The target is the ribosomal silencing factor RsfS from Synergistaceae, or possibly one domain of it. The site spans a strand surface rich in hydrophobic side chains, a charged loop, and an adjoining helical stretch.

Target sequence: MSSVEPMGSQIRVPDGEASESLFKRYRALGIRLMDKHAKDVTFIDVRNTLGVADLFVIVTALNDVHMDALEAEAEEYLESHFDSIRREGEDSRRWRLLDAGDVVVHIFSRDARDFYRIEKIWGDSEVMTFEDPDA

The binder is an antibody Fv, with this starting sequence: VH: QITLKESGPTLVKPTQTLTLTCTFSGFSLGYSYAMVSWIRQPPGKALEWLASIIWIYLKNNNPSLKSRLTVTKDTSKNQVVLTMTNMDPVDTATYYCARFDETPDGPVGFAVWGQGTLVTVSS VL: DIQMTQSPSSLSTSVGDRVTITCRASQGISNSLAWYQQKPGKAPKLLIYAASSLQSGVASRFSGSGSGTDFTFTISSLQPEDVATYFCQQYRNSILTFGQGTKLEIK

Here is the predicted structure of the unmutated complex.
């Protein structure tokens, strides 16, 4: 049985556990979201901030129905890997959030992602962007 | 009705740390990630945005004041707290908290404001 | 950092007159601009958002126009209760800036 190897981006390694190792640990989550056609699937290593999280997963939904589908997929993954999940914006059309402590999934509309520029806030952090196989 | 009320000292000495609290009524911070901001206005001068907090992780400070400002959210008390270090007489201003609103079509602006609290910094 | 420049800084005119205030952004902000009214001793009140959209409960004599860098706020027929300071504010992103304000008085 063979599998198709998805493509990831190159990330510089900070001190301590390498960002590449952290990203590899959660790679299956990124792949599941891409399989649901999430856009601009992005991992950010946030361990060097004042937050409690290790990883932000940031994705873009095309519409409300797509946002529902991405939320459901992320929730299924996180519930199978973590003890509890805190949710924000469950009916939002702009920004939904699943907080599992170590991993936080952010699901944005395009307009909300551009407004908040969440990647810019962690501009010095290591980042990995998943390549969209359907592009 | 959603209301906001600022509270804290009205007189602060130079070099001291200012702590202001914004208390929400009619709206639960724990169920919304609406952007809450601190904005000040020196007497007779323009409004100056200080800091914003969205949810618990997304915090933005005015770059010119970044090292002096801390904004936090206490969902159990339904409050947002501003801390500003090393106060100087030029920081004398009315301090407002405000909620930035949006619609499904996009951001709107600061539709809900507290009444403001004047903070005077003098010896 | 997007700077907002308002003109004029003050304005004195008569009841019934048309009032025009301009605001210029240092870079393009699309339509991400709000206008506020502030009366002495009071918090600002949102009048216009998205450059031209009237906030609920605001009188129809207030209007806004523009896009990109150049924006205009208009009071079609000045009323006595419109004496206030008016501010523009950009919100293209989450780093927010205000114009310096225009003080409006009645002759």
């Amino acid at each position: 049985m063979s599998s198709v190897e998805p493509m990831g981006s190159q990330i510089r390694v900070p001190d301590g556990e390498a960002s590449e190792s952290l990203f590899k640990r959660y790679r299956a989550l990124g792949i599941r979201l891409m399989d649901k056609h999430a856009k601009d699937v992005t991992f950010i290593d946030v361990r060097n901030t004042l937050g409690v999280a290790d990883l932000f997963v940031i994705v873009t939904a095309l519409n409300d129905v797509h946002m529902d589908a991405l939320e459901a997929e992320a929730e299924e993954y996180l519930e199978s890997h973590f003890d509890s999940i805190r949710r924000e914006g469950e009916d939002s059309r702009r920004w939904r959030l699943l907080d599992a402590g170590d991993v936080v999934v952010h699901i944005f509309s395009r307009d909300a992602r551009d407004f908040y520029r969440i990647e810019k806030i962690w501009g010095d952090s290591e980042v990995m962007t998943f390549e969209d196989p359907d592009a | 009705q959603i209301t906001l009320k600022e509270s804290g000292p009205t007189l602060v000495k130079p070099t001291q740390t200012l702590t202001l609290t914004c208390t929400f009524s009619g709206f639960s911070l724990g169920y919304s990630y609406a952007m809450v901001s601190w904005i000040r206005q020196p007497p007779g001068k323009a409004l100056e945005w200080l800091a914003s907090i969205i949810w618990i992780y997304l915090k933005n400070n005015n770059p010119s004041l970044k090292s002096r400002l801390t904004v936090t959210k206490d969902t159990s008390k339904n409050q947002v707290v501003l801390t500003m270090t090393n106060m100087d007489p030029v920081d004398t201003a009315t301090y407002y908290c405000a909620r930035f609103d949006e619609t499904p079509d996009g951001p709107v602006g600061f539709a809900v404001w507290g009444q403001g609290t004047l903070v005077t910094v003098s010896s | 950092d997007i700077q907002m420049t308002q003109s004029p800084s003050s304005l004195s005119t008569s009841v019934g007159d048309r009032v025009t205030i301009t605001c210029r952004a240092s870079q393009g902000i699309s339509n991400s601009l709000a206008w506020y009214q502030q009366k002495p001793g009071k918090a600002p009140k949102l009048l216009i958002y998205a450059a031209s959209s009237l906030q609920s409960g605001v009188a129809s004599r207030f209007s806004g126009s523009g896009s990109g860098t150049d924006f205009t706020f208009t009071i079609s027929s000045l009323q006595p209760e419109d004496v206030a300071t008016y501010f523009c504010q950009q919100y293209r992103n989450s780093i927010l800036t205000f114009g310096q304000g225009t003080k409006l008085e009645i002759k």

Residues are numbered sequentially along each chain, not by an antibody scheme. All structures and changes in binding here are predicted by computation, and none is measured.

At the start, heavy-chain Tyr33, Ile54 and Leu58 gather around target Trp95. Heavy-chain Met35, Phe100 and Pro107 meet target Phe115, and heavy-chain Glu102 pairs with target Arg94. Each mutant is made from and compared with the working design, the best one so far.

As a result of heavy-chain Y33G, predicted affinity is neither gained nor lost. In CDR-H1, the tyrosine lies against target Glu88, Gly89 and Trp95 and hydrogen bonds to the Trp95 backbone, whereas glycine only grazes Trp95 and Tyr116. The contacts do not explain why this loss is tolerated. Tyrosine stays.

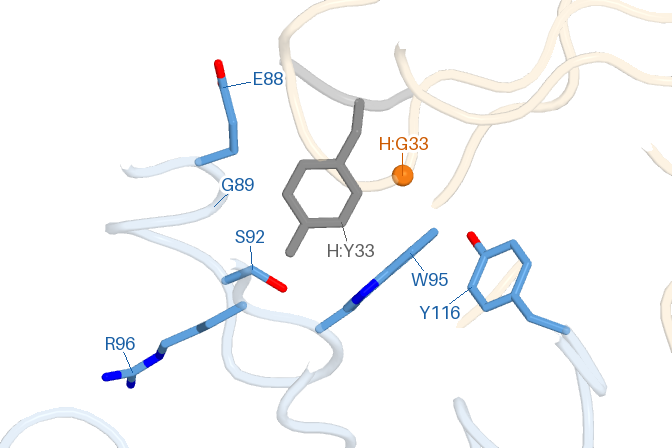
Heavy-chain Y33G near target Glu88, Gly89, Trp95 and Tyr116, with the old side chain gray, the new residue orange and the target's residues blue. Dashes in these pictures mark polar contacts in a single prediction; the text follows the consensus of the predictions, so the two can differ.

Heavy-chain L58E with E102F, compared with the working design, produces far looser predicted binding. The mutant cannot be placed reliably, so only the old contacts offer clues. One substitution puts a charge where leucine meets target Trp95 and Trp122, and the other removes the salt bridge to target Arg94. Either could be costly, and neither is kept.

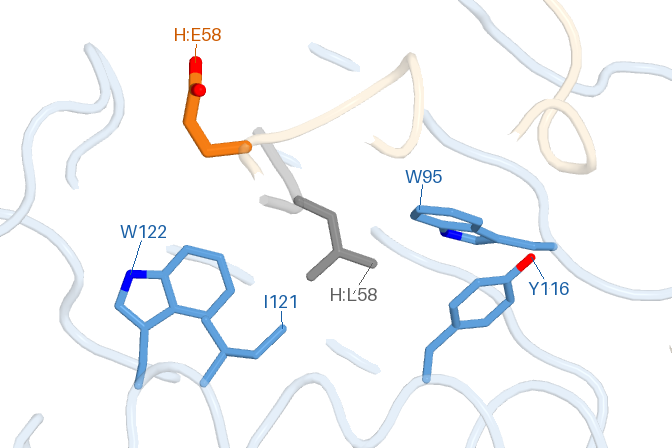
Heavy-chain L58E, with the mutant laid onto the earlier design's pose, beside target Trp95, Tyr116, Ile121 and Trp122.

In the heavy-chain I54A mutant, modelled recognition of the target is intact. The CDR-H2 isoleucine rests on target Trp95 and Tyr116, while alanine just brushes Glu88 and Tyr116. Heavy-chain Pro107 also leaves target Phe115. Bulk at position 54 appears dispensable, but the working design is unchanged.

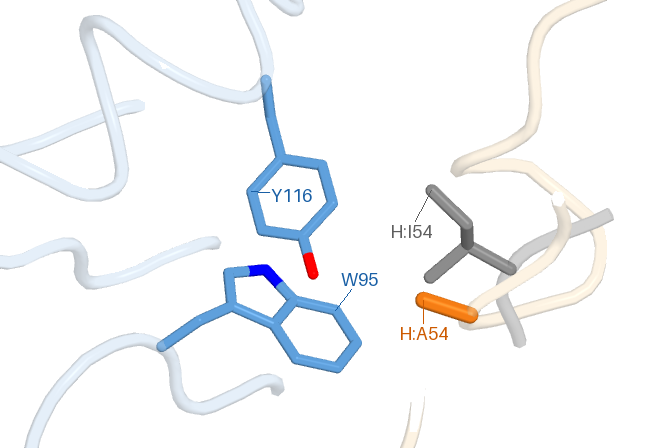
Heavy-chain I54A beside target Trp95 and Tyr116.

The mutant combining heavy-chain I54A and L58F is predicted to bind more strongly. Position 58 exchanges target Trp95 and Trp122 for the helical Tyr116 and Ile121, and the alanine has no lasting contact. Heavy-chain Tyr33 gains target Ser92, while heavy-chain Pro107 and light-chain Asn93 lose target Phe115 and Arg117, respectively. Since I54A alone is neutral, the benefit plausibly comes from the aromatic ring, perhaps helped by the room alanine leaves. Both substitutions are carried forward.

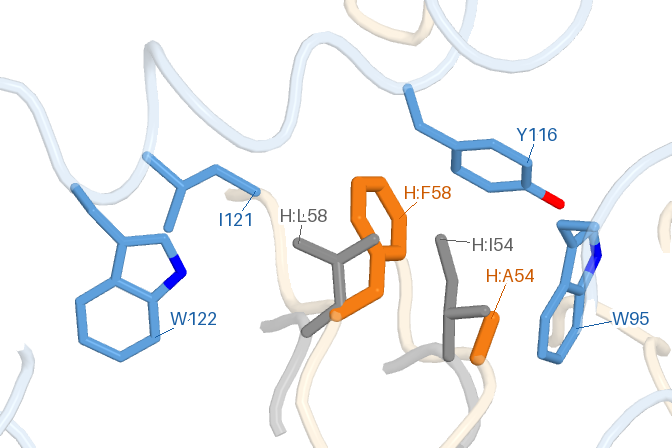
Heavy-chain L58F and I54A with target Trp95, Tyr116, Ile121 and Trp122.

With heavy-chain G30N, computed affinity stays about level. Glycine and asparagine alike only skim target Glu88, so the added amide seems to have little to do. Contacts appear elsewhere, including a salt bridge from heavy-chain Asp105 to target Arg93, but bring no net benefit. Glycine is retained.

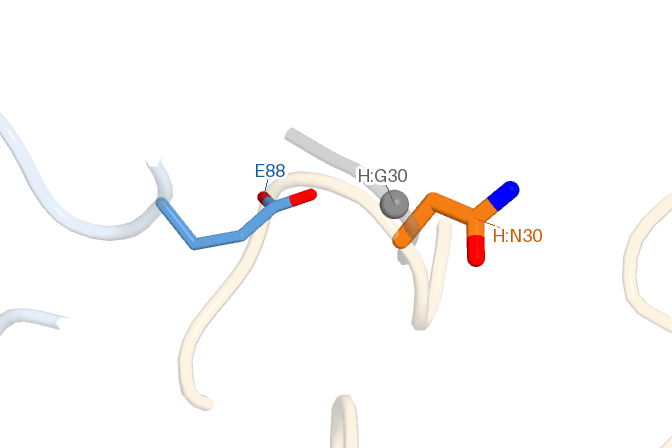
Heavy-chain G30N beside target Glu88.

Heavy-chain W55N produces tighter predicted binding than the working design. The CDR-H2 tryptophan spreads across target Glu88, Trp95, Leu97, His106, Phe108 and Ile118, and asparagine keeps only Trp95. However, heavy-chain Tyr57 now reaches target His106, and heavy-chain Phe58 reaches target Trp95. The large indole may have kept its neighbours from settling onto the strands. Asn55 joins the working design.

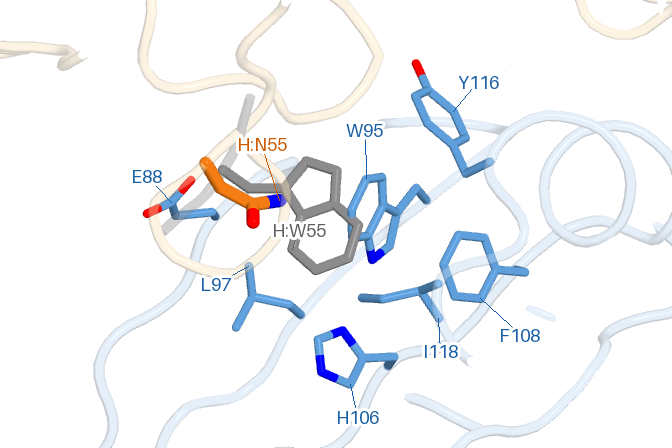
Heavy-chain W55N with target Glu88, Trp95, Leu97, His106, Phe108 and Ile118.

In the mutant carrying heavy-chain F58L and N60D, predicted recognition is better. The restored leucine gives up target Ile121 and nestles among Trp95, Phe108, Tyr116 and Ile118. Position 60, previously without a stable partner, lightly touches target Ile121. Heavy-chain Ala54 and light-chain Ser94 both gain target Tyr116, and heavy-chain framework Lys73 forms a salt bridge with target Glu88. This suggests a broader reseating that cannot be assigned to either substitution alone. Both are kept.

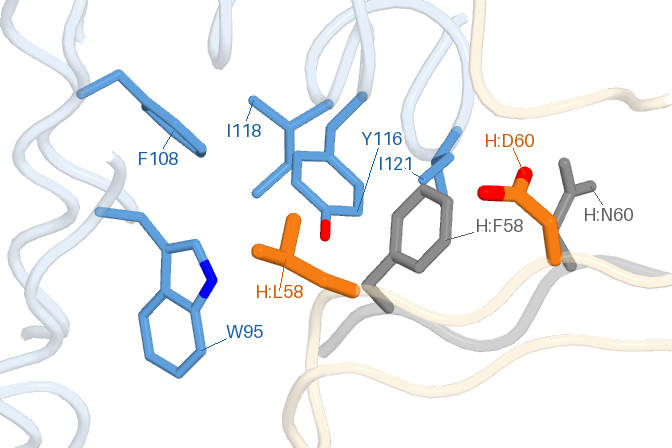
Heavy-chain F58L and N60D with target Trp95, Phe108, Tyr116, Ile118 and Ile121.

The heavy-chain Y31R mutant is expected to bind less strongly. The tyrosine has no persistent contact, whereas arginine makes salt bridges and backbone hydrogen bonds with Glu90 and Asp91 in the target loop. These look favorable and do not account for the result, although exposed charge pairs often repay little of the cost of shedding water. Tyrosine stays.

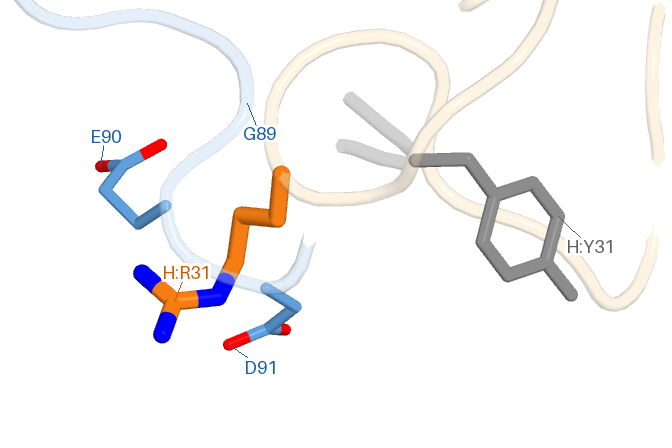
Heavy-chain Y31R, with the old binder laid onto the new pose, near target Gly89, Glu90 and Asp91.

As a result of heavy-chain E102R and light-chain S94D, much predicted affinity is lost. No dependable bound structure emerges. In CDR-H3, the glutamate that pairs with target Arg94 becomes a like charge. In CDR-L3, a charge replaces a serine that sits against target Phe115 and Tyr116 and bonds to the Phe115 backbone. Repulsion and charge burial are both plausible causes, and the pair is dropped.

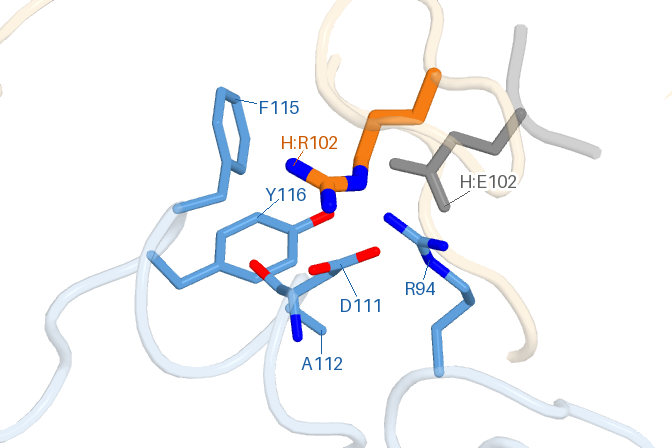
Heavy-chain E102R with target Arg94, Asp111, Phe115 and Tyr116.

Heavy-chain S32R with light-chain S94G produces looser modelled binding than the working design. Position 32 trades a glancing contact with target Trp95 for equally faint ones with Glu90 and Asp91. The glycine preserves the backbone hydrogen bond to target Phe115 but loses serine's packing against Phe115 and Tyr116. Heavy-chain Tyr33 also leaves target Arg94, while heavy-chain Asp60 gains a salt bridge to target Arg117. Lost packing may be responsible, though the two effects cannot be separated. Neither substitution is kept.

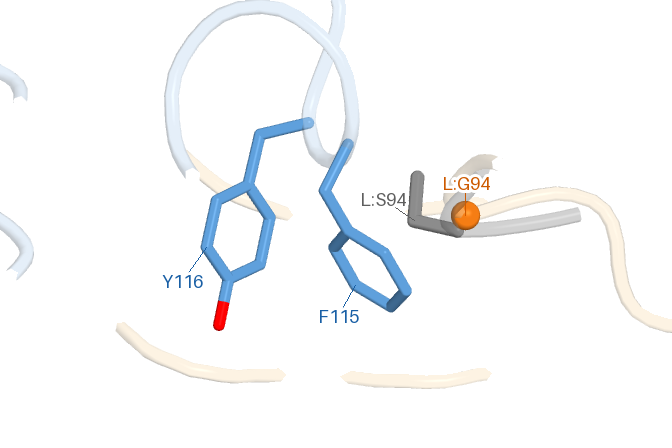
Light-chain S94G beside target Phe115 and Tyr116.

In the heavy-chain N55L mutant, computed recognition is far poorer. Leucine touches target Trp95 and Leu97, as asparagine now does, and adds Glu88. Meanwhile, heavy-chain Met35, Tyr57 and Leu58 lose target Tyr116, His106 and Phe108, respectively. A bulkier, nonpolar group beside the glutamate may unseat the surrounding interface, and a new salt bridge from heavy-chain Asp60 to target Arg117 does not compensate. Asparagine remains.

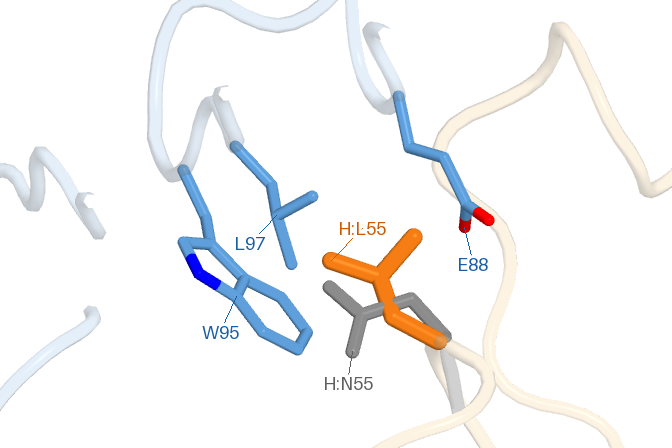
Heavy-chain N55L with target Glu88, Trp95 and Leu97.

The heavy-chain N55S mutant is predicted to bind less strongly. Serine holds target Trp95 but no longer reaches Leu97, and heavy-chain Ala54 loses its own contact with Trp95. Taken with tryptophan and leucine, this suggests a preference for a compact polar side chain that is still long enough to fill the space. The working design is unchanged.

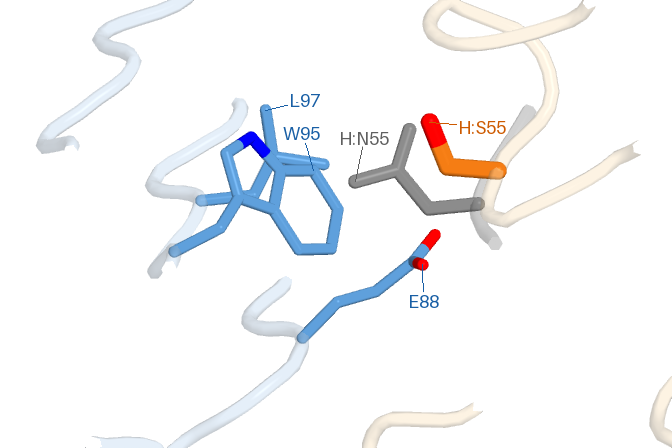
Heavy-chain N55S with target Glu88, Trp95 and Leu97.

As a result of heavy-chain Y33G in the present working design, predicted affinity is gained. Here the tyrosine leans on target Ser92 and Arg94, while glycine makes a backbone hydrogen bond to target Trp95. Heavy-chain Gly30 and Tyr31 gain backbone hydrogen bonds with target Gly89 and Glu90, respectively, and Tyr31 also rests against Glu90. Removing the ring apparently lets CDR-H1 lie along the target loop. The same substitution is neutral in the starting design, so its value depends on its surroundings. It is carried forward.

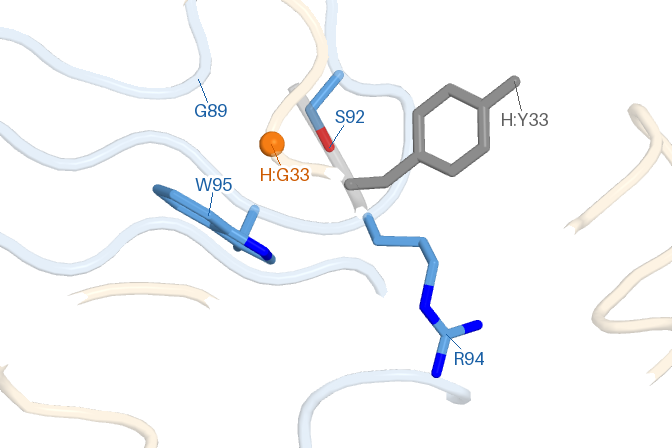
Heavy-chain Y33G with target Gly89, Ser92, Arg94 and Trp95.

Heavy-chain N55D with Y57V, compared with the working design, produces far looser predicted binding. Aspartate keeps target Trp95, loses Leu97 and brings a negative charge close to Glu88. The tyrosine covers target Phe56, Leu97, Asp99, Val104 and His106 and hydrogen bonds to Asp99, whereas valine meets only Phe56 and Ile121. Repulsion and reduced coverage of the strands may both contribute. The pair is set aside.

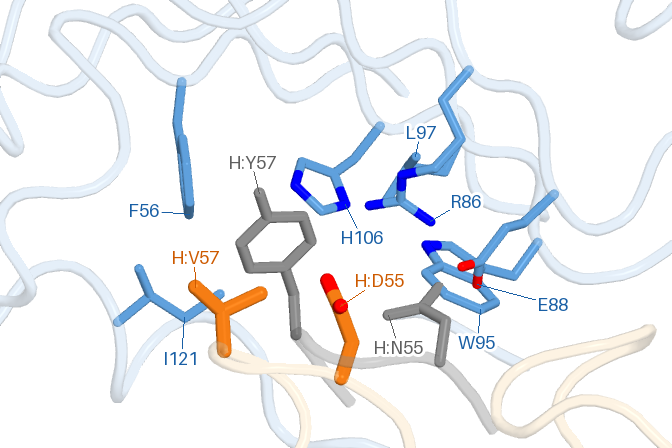
Heavy-chain Y57V and N55D with target Phe56, Glu88, Trp95, Leu97, His106 and Ile121.

In the light-chain N93F mutant, modelled recognition is about the same. The CDR-L3 asparagine contacts target Phe115 and Arg117 and hydrogen bonds to the latter. Phenylalanine simply lies against Arg117, so that hydrogen bond seems replaceable. Asparagine is retained.

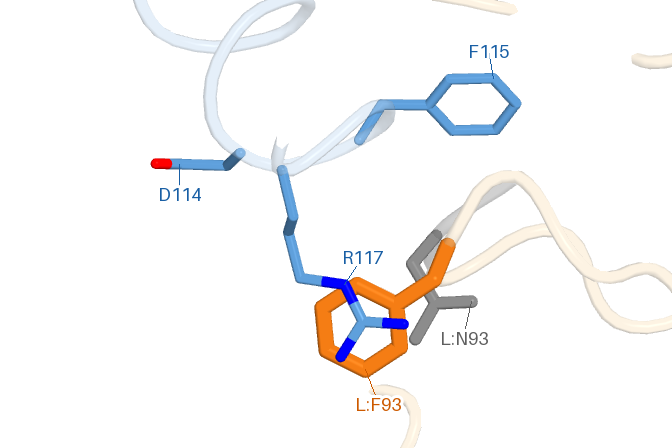
Light-chain N93F beside target Asp114, Phe115 and Arg117.

The mutant with heavy-chain Y31S and P104D is expected to bind about as strongly as the working design. Serine preserves the backbone hydrogen bonds to target Glu90 and Asp91 and adds a hydrogen bond to Asp91, but loses the tyrosine's packing and the backbone bond to Ser92. Aspartate replaces proline's packing against target Arg93 with a salt bridge. Polar contacts appear to offset the lost packing, and neither substitution is adopted.

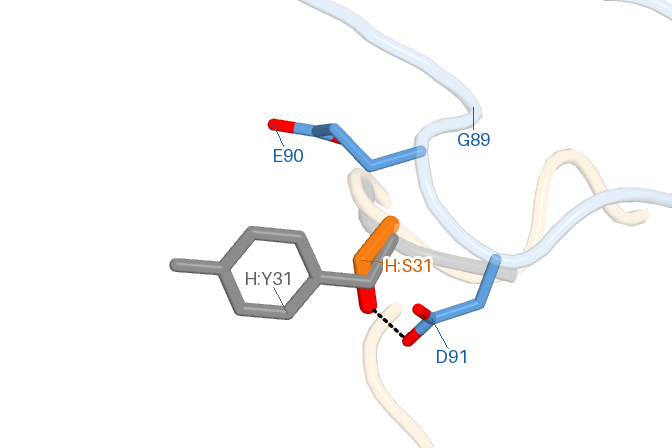
Heavy-chain Y31S beside target Gly89, Glu90 and Asp91.

The best design overall carries heavy-chain Y33G, I54A, W55N and N60D, and is predicted to bind far better than the start.

Final sequence: VH: QITLKESGPTLVKPTQTLTLTCTFSGFSLGYSGAMVSWIRQPPGKALEWLASIANIYLKDNNPSLKSRLTVTKDTSKNQVVLTMTNMDPVDTATYYCARFDETPDGPVGFAVWGQGTLVTVSS VL: DIQMTQSPSSLSTSVGDRVTITCRASQGISNSLAWYQQKPGKAPKLLIYAASSLQSGVASRFSGSGSGTDFTFTISSLQPEDVATYFCQQYRNSILTFGQGTKLEIK

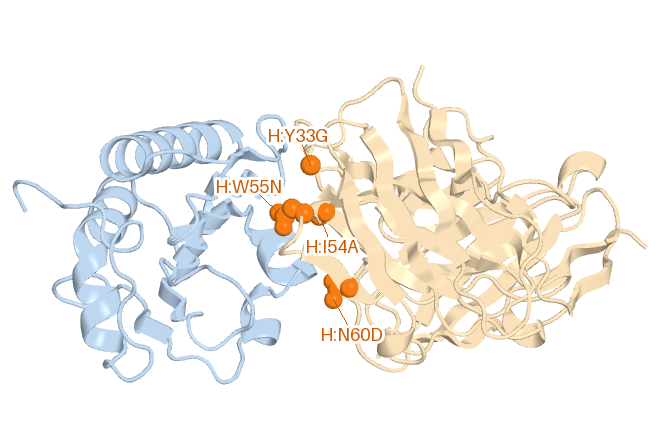
The whole final complex, with the target pale blue, the binder pale orange and the side chains that differ from the start as orange spheres.

The predictions favor a binder that fits CDR-H2 closely around target Trp95. On the heavy chain, this means a small Ala54, a compact neutral amide at Asn55, an aromatic Tyr57 spanning the strands, and a hydrophobic Leu58 between strand and helix. In that setting, heavy-chain Gly33 is preferred, apparently because it lets the CDR-H1 backbone pair with the target loop.

Target Phe115 is enclosed by heavy-chain Met35 and Phe100 and light-chain Asn93, Ser94 and Leu96. Around these patches, heavy-chain Asp60, Lys73 and Glu102 complement target Lys120, Glu88 and Arg94, respectively.

The predictions disfavor tryptophan, leucine or serine at heavy-chain 55 and arginine at heavy-chain 31. With less certainty, because the substitutions come in pairs, they also argue against acidic residues at heavy-chain 55 or 58, replacing heavy-chain Tyr57 or Glu102, and changing light-chain Ser94 to aspartate or glycine. Overall, they favor side chains that let their neighbours fit over those that merely add contacts of their own.